# An antibody Fv against a Leptospira DUF4952 domain-containing protein

Target sequence: MSLSKEAWIFFIFKYFKVQMKRFVLLFIFLFLANTVSAHPPCGDFLKLHNKKPKYLEFIQCKKTQNAQISTLQAAYRVKGKYASEVEKYLINMFGMQPLKFVCCIWESVPNQKGERYGHYKNDSESYYTVSMGTEDTLHSEREDWYKIDWFYVTVELLLESP

Starting Fv, numbered sequentially along each chain: VH: QVQLQQSGAELVKPGASVKLSCKASGYILTVSAFQWVKQRPGQGLEWIGEILQNLGDTNYNQKFKGKATLTVDTSSSTAYMQLSSLTSEDSAVYYCANKQVGSIYWGQGTTLTVSS VL: DVVMTQTPLSLPVSLGDQASISCRSSQSLQGIFFMNHLHWYLQKPGQSPKLLIYKVSDRQSGVPDRFSGSGSGTDFTLKISRVEAEDLGVYFCSQDYGFPVTFGGGTKLEIK

Here is the predicted structure of the unmutated complex.
């Protein structure tokens, strides 16, 4: 009777240790699973991060595939009347290069380091590129931007995970 | 219909310069760009740069900066490309093109031969 | 520079066959509002290149509807539904989104 009580206490203690190890491993696994693939859903990224300038209208967001890299592309537009203000904001806020007319669209061109996009990395490690431009247009001078119906802005979230 | 007429073939010595021309005719939008492309025999196409017809602004391929100089005479719709310090590597057919909204028209090409 | 890779380099066909030419870019050609800046040219022997298709799928005036283009991002295809003798020559893809403008190496469409 006394030997069976001691054996019973030993089994309960050993069982508890095994369950604690399993519980800790399960908890670690659930914790690691919760840290995988943390990115915002496709949508108005500028609004989400309180970086959306006046006059910029959100159109849509789509998942895209660029060779080995998936991205989420948020598309925006602004009337030509206000495009200069949006360009200045994107340059100052994200480091985008100024637009240049390259026949027959307005777009940013690379500087001598090959950089043309604006960039943003938030606190949650999401990485975005920012660009602005037009469709084909007959208006090749900046003073005529107000005659261009729409400029477009693309904010691209890189889904590449190391 | 847009047509581009390029200047005739050139035979020049190394170290010289040459100026090629490209005249556009037909219905040409004032907002357009003349582009220049190099093609050596049996090789691909290399873009040299562009010049805006109405503004004269240029965009160069960095590889050709210092080699090529683009100009335009807006009144005659004629683009020019000067190639300087010629070497045998500059022997090629040179095309001009006129890029407009939604379309690109090509000239017939000019053969340049650089020979000592 | 954006590298443009065409396959195949040579495409022998019989007249009436379907032909398919692939073009792949080293960087995405998708610009603003999901537009792709990829164009197709045909260069016949002794002639200059002629634009066939603008921005992936927009056929130029006078180009027959047997020519069609598709693709986005980095992968693009030109199809000819029924090859005719006038279609023979070298096909080039081109991009004008990344600086400088670059061209594929060409695909020679020829009779089997």
């Amino acid at each position: 009777m006394s030997l069976s009580k001691e054996a019973w206490i030993f089994f309960i203690f050993k069982y508890f240790k095994v369950q604690m190890k399993r519980f800790v491993l399960l908890f670690i696994f659930l914790f690691l699973a919760n840290t995988v693939s943390a990115h915002p859903p496709c949508g108005d990224f500028l609004k989400l991060h309180n970086k959306k300038p006046k006059y910029l209208e959100f159109i849509q967001c789509k998942k895209t595939q660029n060779a080995q890299i998936s991205t989420l592309q948020a598309a925006y537009r602004v009337k030509g009347k206000y495009a200069s203000e949006v360009e200045k904001y994107l340059i100052n806020m994200f480091g985008m290069q100024p637009l240049k007319f390259v026949c027959c669209i307005w777009e940013s061109v690379p500087n001598q380091k090959g950089e043309r996009y604006g960039h943003y990395k938030n606190d949650s490690e999401s990485y975005y590129t920012v660009s602005m431009g037009t469709e084909d247009t007959l208006h090749s001078e900046r003073e005529d931007w107000y005659k261009i119906d729409w400029f477009y802005v693309t904010v691209e979230l890189l889904l590449e995970s190391p | 219909q847009v047509q581009l007429q390029q200047s005739g073939a050139e035979l020049v010595k190394p170290g010289a310069s040459v100026k090629l021309s490209c005249k556009a005719s037909g219905y040409i939008l004032t907002v357009s760009a003349f582009q220049w492309v190099k093609q050596r025999p049996g090789q691909g196409l290399e873009w040299i740069g562009e010049i805006l017809q109405n503004l004269g602004d240029t965009n160069y391929n960095q590889k050709f900066k210092g080699k090529a100089t683009l100009t335009v005479d807006t009144s005659s719709s004629t683009a020019y490309m000067q190639l300087s310090s010629l070497t045998s590597e500059d022997s090629a057919v040179y095309y001009c093109a006129n890029k407009q909204v939604g379309s690109i028209y090509w000239g017939q090409g000019t053969t340049l031969t650089v020979s000592s | 520079d954006v590298v443009m890779t065409q396959t195949p380099l040579s495409l022998p066909v019989s007249l009436g066959d379907q032909a398919s030419i692939s073009c792949r870019s080293s960087q995405s050609l998708q610009g603003i509002f999901f537009m792709n800046h990829l164009h197709w040219y045909l260069q016949k022997p002794g002639q200059s290149p002629k634009l066939l298709i603008y921005k992936v799928s927009d056929r130029q005036s006078g180009v027959p509807d047997r020519f069609s283009g598709s693709g986005s991002g980095t992968d693009f295809t030109l199809k000819i539904s029924r090859v005719e003798a006038e279609d023979l020559g070298v096909y080039f893809c081109s991009q004008d989104y990344g600086f400088p403008v670059t061209f594929g190496g060409g695909t020679k469409l020829e009779i089997k």

All structures and binding outcomes here are computed predictions, and none has been measured.

## Heavy N59→G and light F34→L

Heavy N59 hydrogen-bonds to target K100, and light F34 rests against target Q60, K62, T64 and Q73. Is this mutant predicted to bind worse than the parent sequence, meaning the best design so far?

Prediction: Yes, far worse. No reliable pose emerges. Losing either the amide or the broad ring could be responsible.

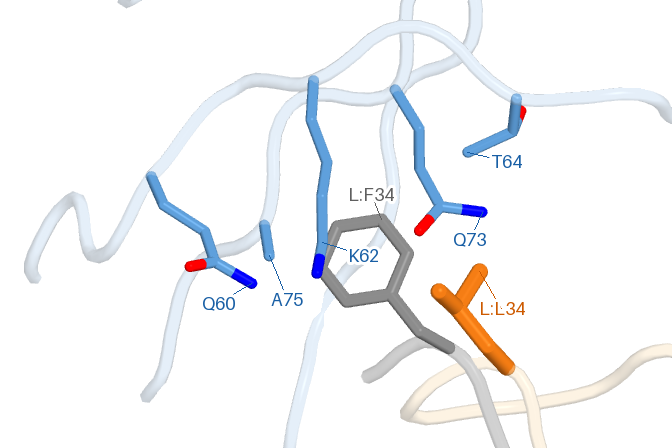
Light F34→L near target Q60, K62, T64 and Q73, with the old side chain gray, the new orange and target residues blue. Only one of the repeated predictions is pictured each time, with dashes for its possible hydrogen bonds; the discussion ignores those that don't recur across predictions.

## Heavy E50→I and Q100→F

Heavy E50 touches target V102 and hydrogen-bonds to the C103 backbone, while heavy Q100 grazes target C104. Would adopting this mutant improve our design?

Prediction: No, a large setback, with no dependable placement. Isoleucine cannot make that hydrogen bond, though the added phenylalanine may also matter.

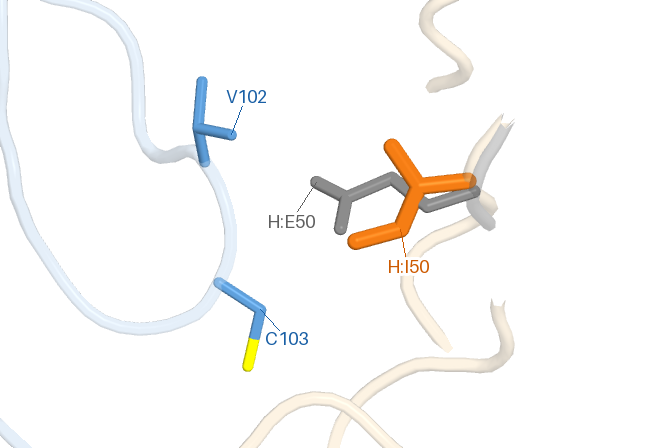
Heavy E50→I laid onto the parent's pose, near target V102 and C103.

## Heavy L52→H and N54→S

Heavy L52 lies against target F101, and heavy N54 brushes target S140. Do these replacements sacrifice predicted binding strength?

Prediction: No, strength is about preserved, and the parent sequence stays. Histidine still meets F101, while serine makes no lasting contact. Light I32 gains target M132, perhaps offsetting lost hydrogen bonds from heavy E50 and T58.

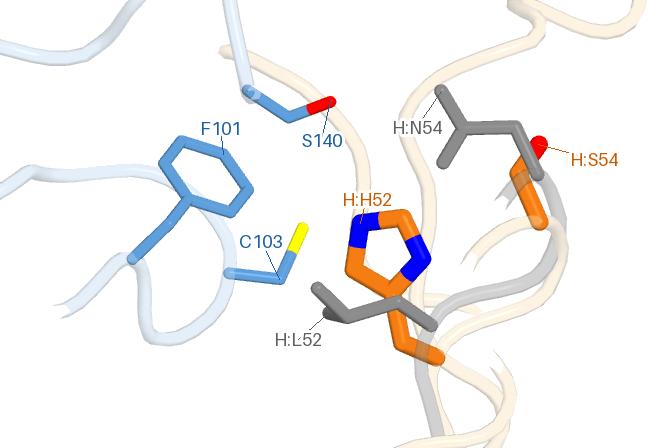
Heavy L52→H and N54→S near target F101, C103 and S140.

## Heavy E50→V

This time the glutamate contacting target V102 and the C103 backbone changes alone. Is the mutant an improvement on the parent sequence?

Prediction: No, a large step backward, with no trustworthy pose. This replacement suffices to disrupt the modelled complex, probably because valine, like isoleucine, offers the backbone no polar partner.

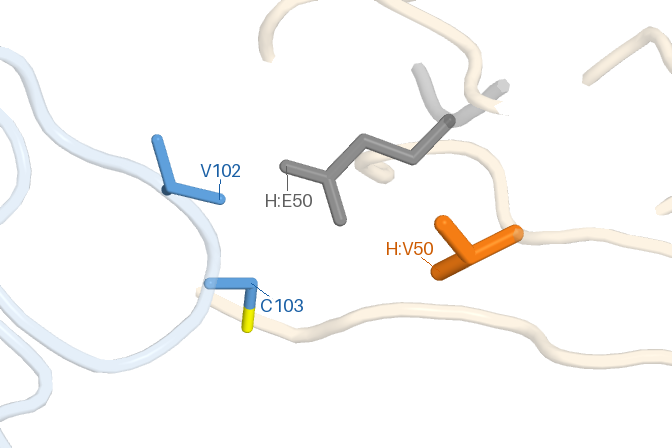
Heavy E50→V near target V102 and C103.

## Heavy L52→F and light Y54→L

Heavy L52 contacts target F101, and light Y54, a framework residue, hydrogen-bonds to target D136. Would these replacements hurt how the binder sticks?

Prediction: Yes, they are expected to hurt badly, and the pose becomes uncertain. Leucine lacks tyrosine's hydroxyl and phenylalanine may crowd F101, but the effects cannot be separated.

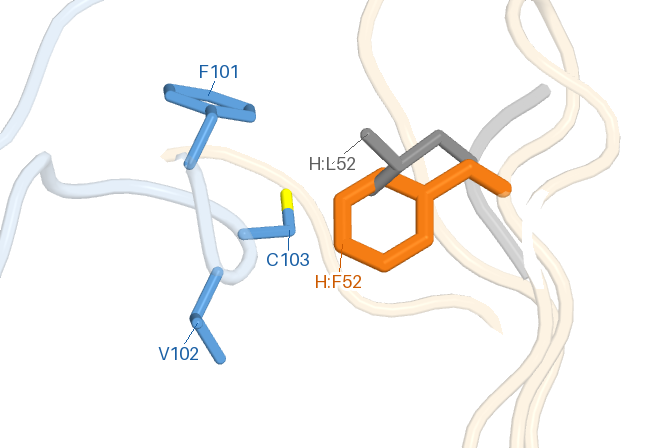
Heavy L52→F near target F101, V102 and C103.

## Light S28→E and F99→Y

Light S28 skims target N66, and light F99 sits against target V102 and P110. Is this mutant predicted to strengthen or weaken binding?

Prediction: It weakens binding greatly, leaving no credible pose. A hydroxyl may suit that nonpolar patch poorly, or the new charge may be at fault.

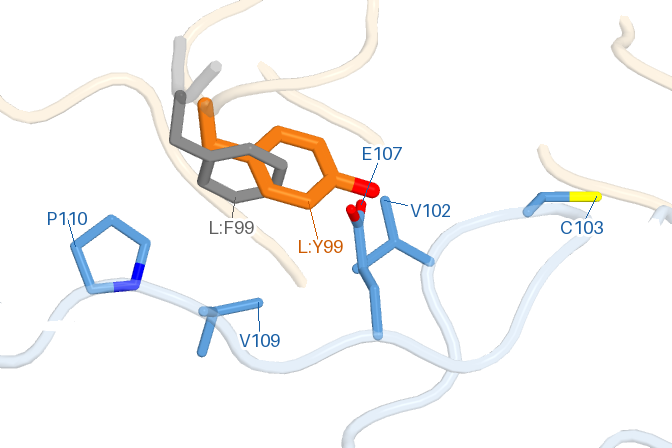
Light F99→Y laid onto the parent's pose, near target V102, V109 and P110.

## Heavy K99→I and light Y97→V

Heavy K99 touches target C103 and hydrogen-bonds to its backbone. The backbone of light Y97 hydrogen-bonds to target R116. Is this mutant expected to bind worse than the parent sequence?

Prediction: Yes, far worse, with no settled placement. Isoleucine forfeits lysine's hydrogen bond, while valine might reshape its loop; either could matter.

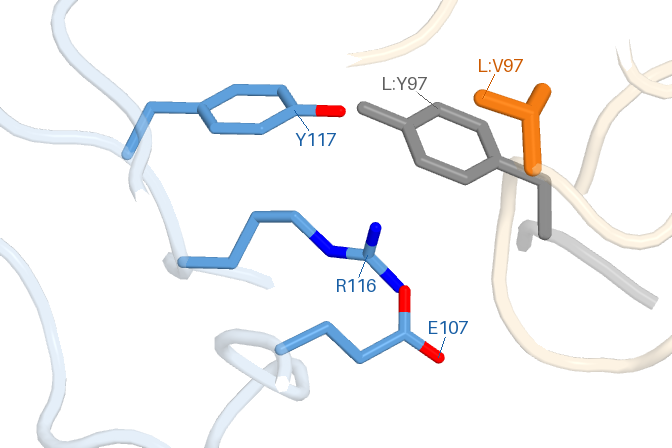
Light Y97→V near target E107, R116 and Y117.

## Light D96→W

Light D96 only grazes target E107. Would switching to this mutant improve our design?

Prediction: No, a major setback, and no convincing pose forms. So faint a contact does not explain this; tryptophan's bulk may disturb CDR-L3.

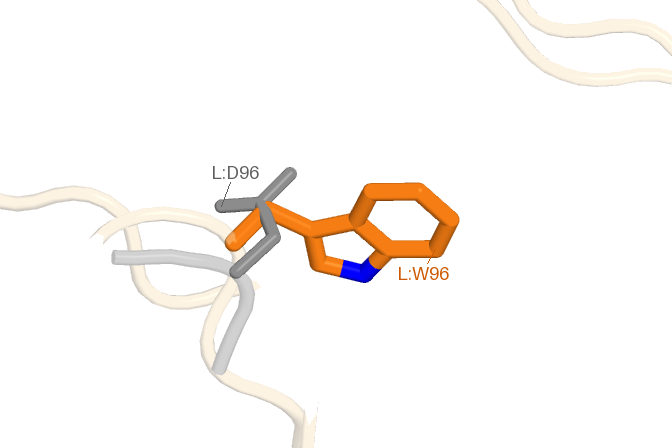
Light D96→W, with no target residue close enough to draw.

## Light F34→H

The light F34 ring lies across target Q60, K62, T64 and Q73. Does this replacement sacrifice predicted binding strength?

Prediction: Yes, strength is sacrificed. Histidine hydrogen-bonds to Q60 and K62 but loses T64 and Q73, and several contacts elsewhere disappear. Broad coverage seems more valuable here than added polar bonds.

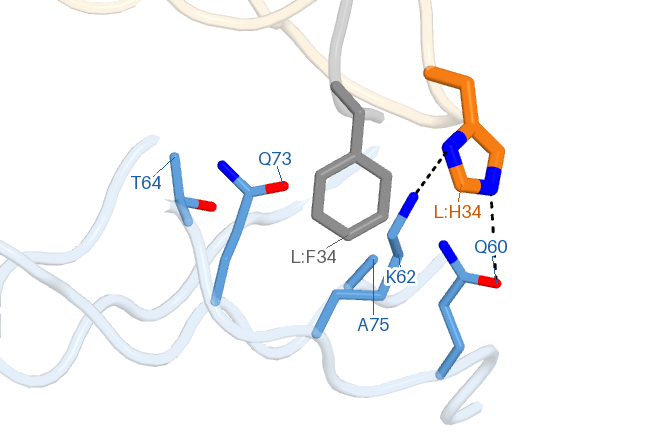
Light F34→H near target Q60, K62, T64 and Q73.

## Light I32→L

Light I32 nestles against target T134, E135 and Y152. Is this mutant an improvement on the parent sequence?

Prediction: Yes, an improvement, and it becomes the parent sequence. Leucine packs against Y152, while light Q27 gains a hydrogen bond to target Y117. Branching farther from the backbone may let CDR-L1 settle more comfortably.

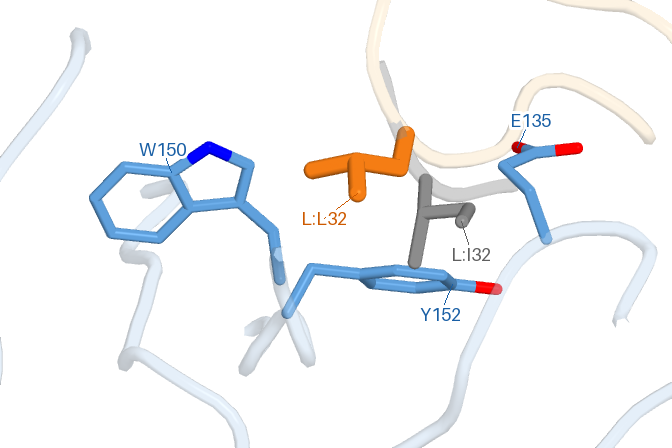
Light I32→L near target E135, W150 and Y152, with the old binder laid onto the new pose.

## Light G98→N

Light G98 brushes target E107 and R116. Would this replacement hurt how the binder sticks?

Prediction: Yes, it is expected to hurt greatly. Asparagine hydrogen-bonds to R116, but the binder shifts and heavy E50 loses target V102 and C103. Glycine's small size or flexibility probably permits the parent's arrangement.

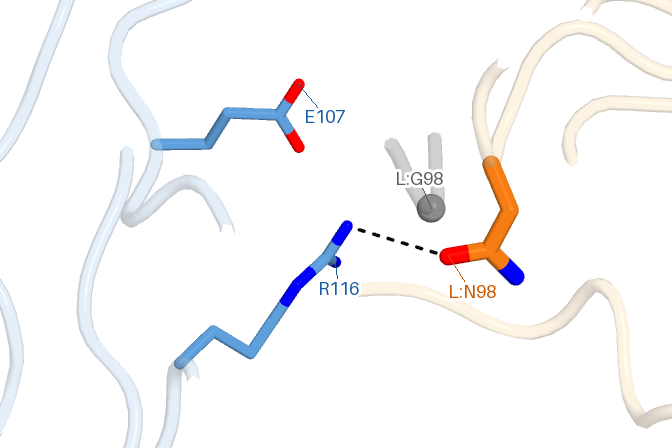
Light G98→N near target E107 and R116.

## Heavy T30→G and light K55→R

Heavy T30 has no consistent target contact, while light K55 forms salt bridges with target E135 and D136. Is this mutant predicted to strengthen or weaken binding?

Prediction: It weakens binding sharply. Arginine keeps only D136, and glycine remains out of contact. The binder moves, again detaching heavy E50, which either a bulkier cation or a looser loop might cause.

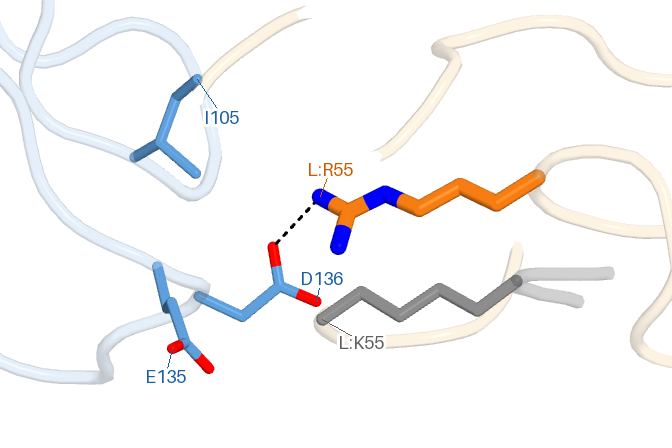
Light K55→R near target I105, E135 and D136.

## Heavy L55→K and light F33→P

Heavy L55 leans on target E141, and light F33 has no steady contact in the current parent. Is this mutant expected to bind worse?

Prediction: No, it is better, and both replacements carry forward. Lysine keeps the packing and adds a salt bridge to E141, a plausible source of the gain. Proline makes no regular contact but may stiffen CDR-L1.

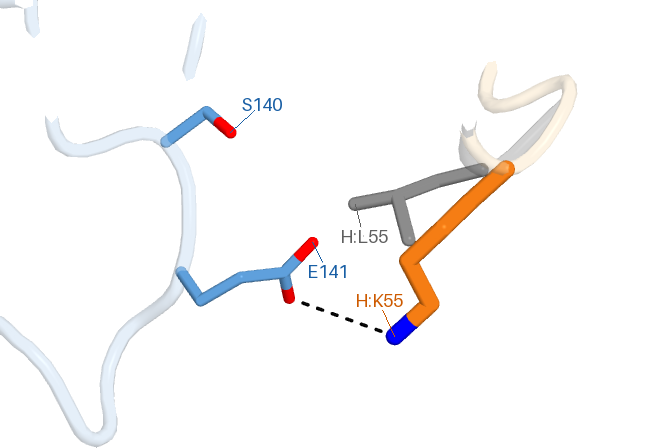
Heavy L55→K near target S140 and E141.

## Heavy E50→D and light D96→N

Heavy E50 touches target V102 and C103 and hydrogen-bonds to the latter's backbone. Light D96 skims target I105. Would adopting this mutant improve our design?

Prediction: No, a setback. Aspartate hardly reaches V102 and C103, and heavy K99 also loses its hydrogen bond to C103. Asparagine still skims I105. Glutamate's length probably matters, although the second replacement could contribute.

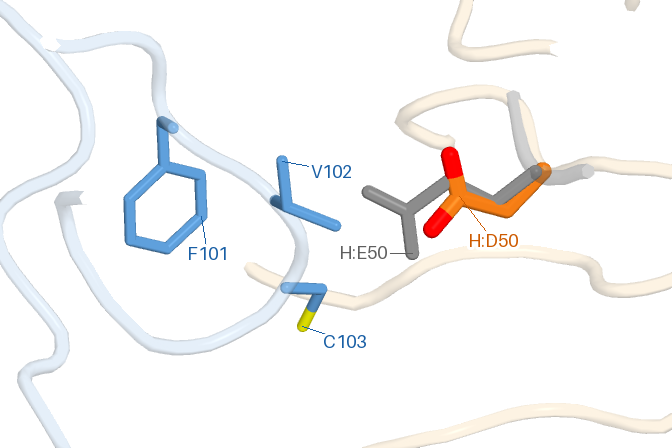
Heavy E50→D near target F101, V102 and C103.

## Heavy K55→L and light L32→V

Heavy K55 forms a salt bridge with target E141. Light L32 touches target Y152, and its backbone hydrogen-bonds to target E135. Do these replacements sacrifice predicted binding strength?

Prediction: Yes, strength falls. Leucine touches E141 without pairing charges. Valine contacts target T134 and Y152, but the bond to E135 disappears, as do those from light H37 and K55. Both replacements may contribute.

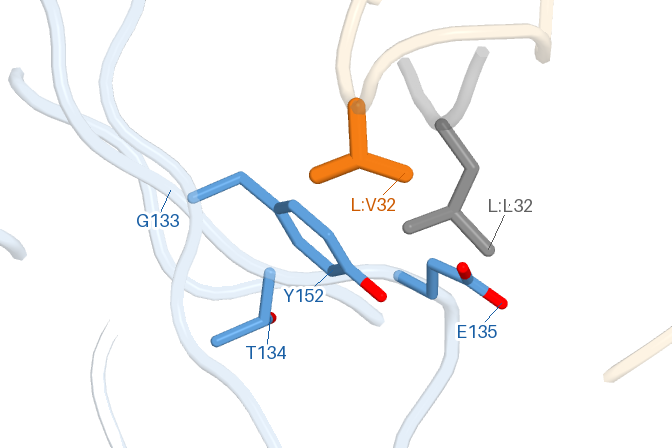
Light L32→V near target T134, E135 and Y152.

## Heavy V101→I and light H37→K

Heavy V101 sits against target C104, D136 and L138, and light H37 hydrogen-bonds to target E135. Is this mutant an improvement on the parent sequence?

Prediction: Yes, an improvement, and it becomes the parent sequence. Isoleucine additionally reaches target T137. Light K37 forms a salt bridge with D136, while light K55 loses its bridges. Fuller packing, a better-placed charge or both may explain the gain.

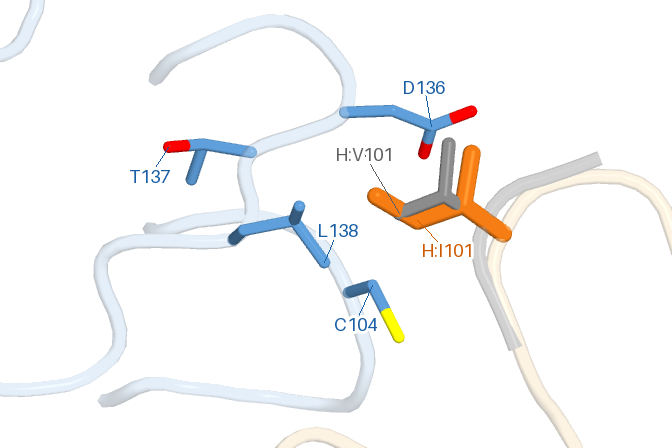
Heavy V101→I near target C104, D136, T137 and L138.

## Light G31→Y

Light G31 lightly touches target Q73 and T154. Would this replacement hurt how the binder sticks?

Prediction: Yes, it is expected to hurt, so the parent sequence stays. Tyrosine packs against target G133 and Y152, and polar bonds appear elsewhere, while heavy V31 loses target S140. The contacts do not readily explain the decline; the loop may need glycine's flexibility.

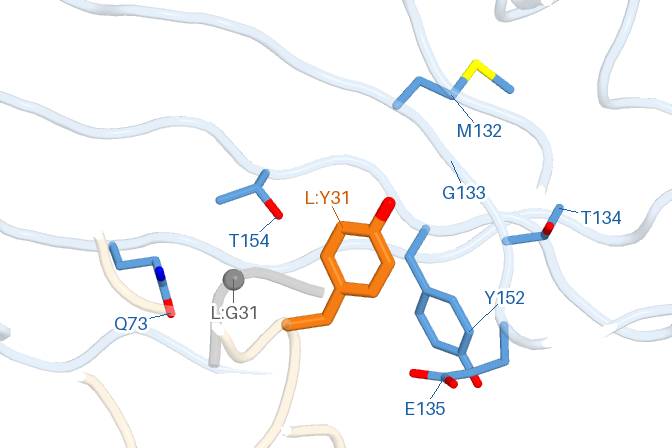
Light G31→Y near target Q73, G133, Y152 and T154.

## What this target wants

The best design carries heavy L55→K and V101→I with light I32→L, F33→P and H37→K. It is predicted to bind far better than the start, with a confidently modelled interface.

Final sequence: VH: QVQLQQSGAELVKPGASVKLSCKASGYILTVSAFQWVKQRPGQGLEWIGEILQNKGDTNYNQKFKGKATLTVDTSSSTAYMQLSSLTSEDSAVYYCANKQIGSIYWGQGTTLTVSS VL: DVVMTQTPLSLPVSLGDQASISCRSSQSLQGLPFMNKLHWYLQKPGQSPKLLIYKVSDRQSGVPDRFSGSGSGTDFTLKISRVEAEDLGVYFCSQDYGFPVTFGGGTKLEIK

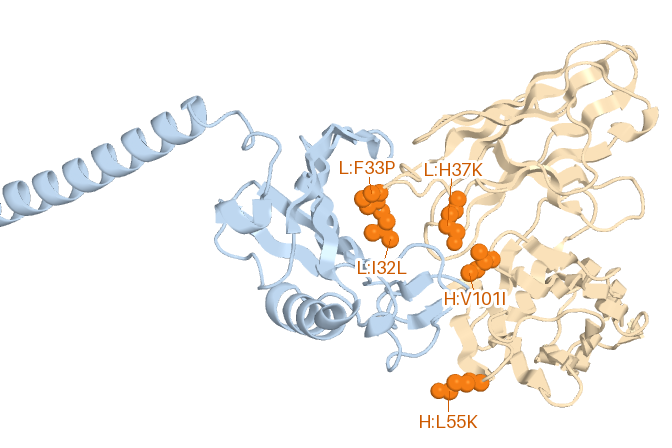
The final complex, with the target pale blue, the binder pale orange and side chains that differ from the start as orange spheres.

Along target K100 to C103, the predictions favor polar side chains that reach the backbone: heavy E50 above all, and probably heavy N59 and K99. Nonpolar packing surrounds them, with heavy V31 and L52 on target F101, light F99 on target V102 and P110, and heavy I101 on target C104 and L138.

At the target's acidic residues, they favor lysine, with heavy K55 facing E141 and light K37 facing D136, which also accepts a hydrogen bond from light Y54. Both lysines arrive alongside other replacements, so their individual value is uncertain. In CDR-L1, they favor light L32 against target Y152 and phenylalanine at light 34.

They disfavor shorter or nonpolar residues at heavy 50 and added bulk at light G31, D96 and G98, where even a new contact can accompany weaker predicted binding.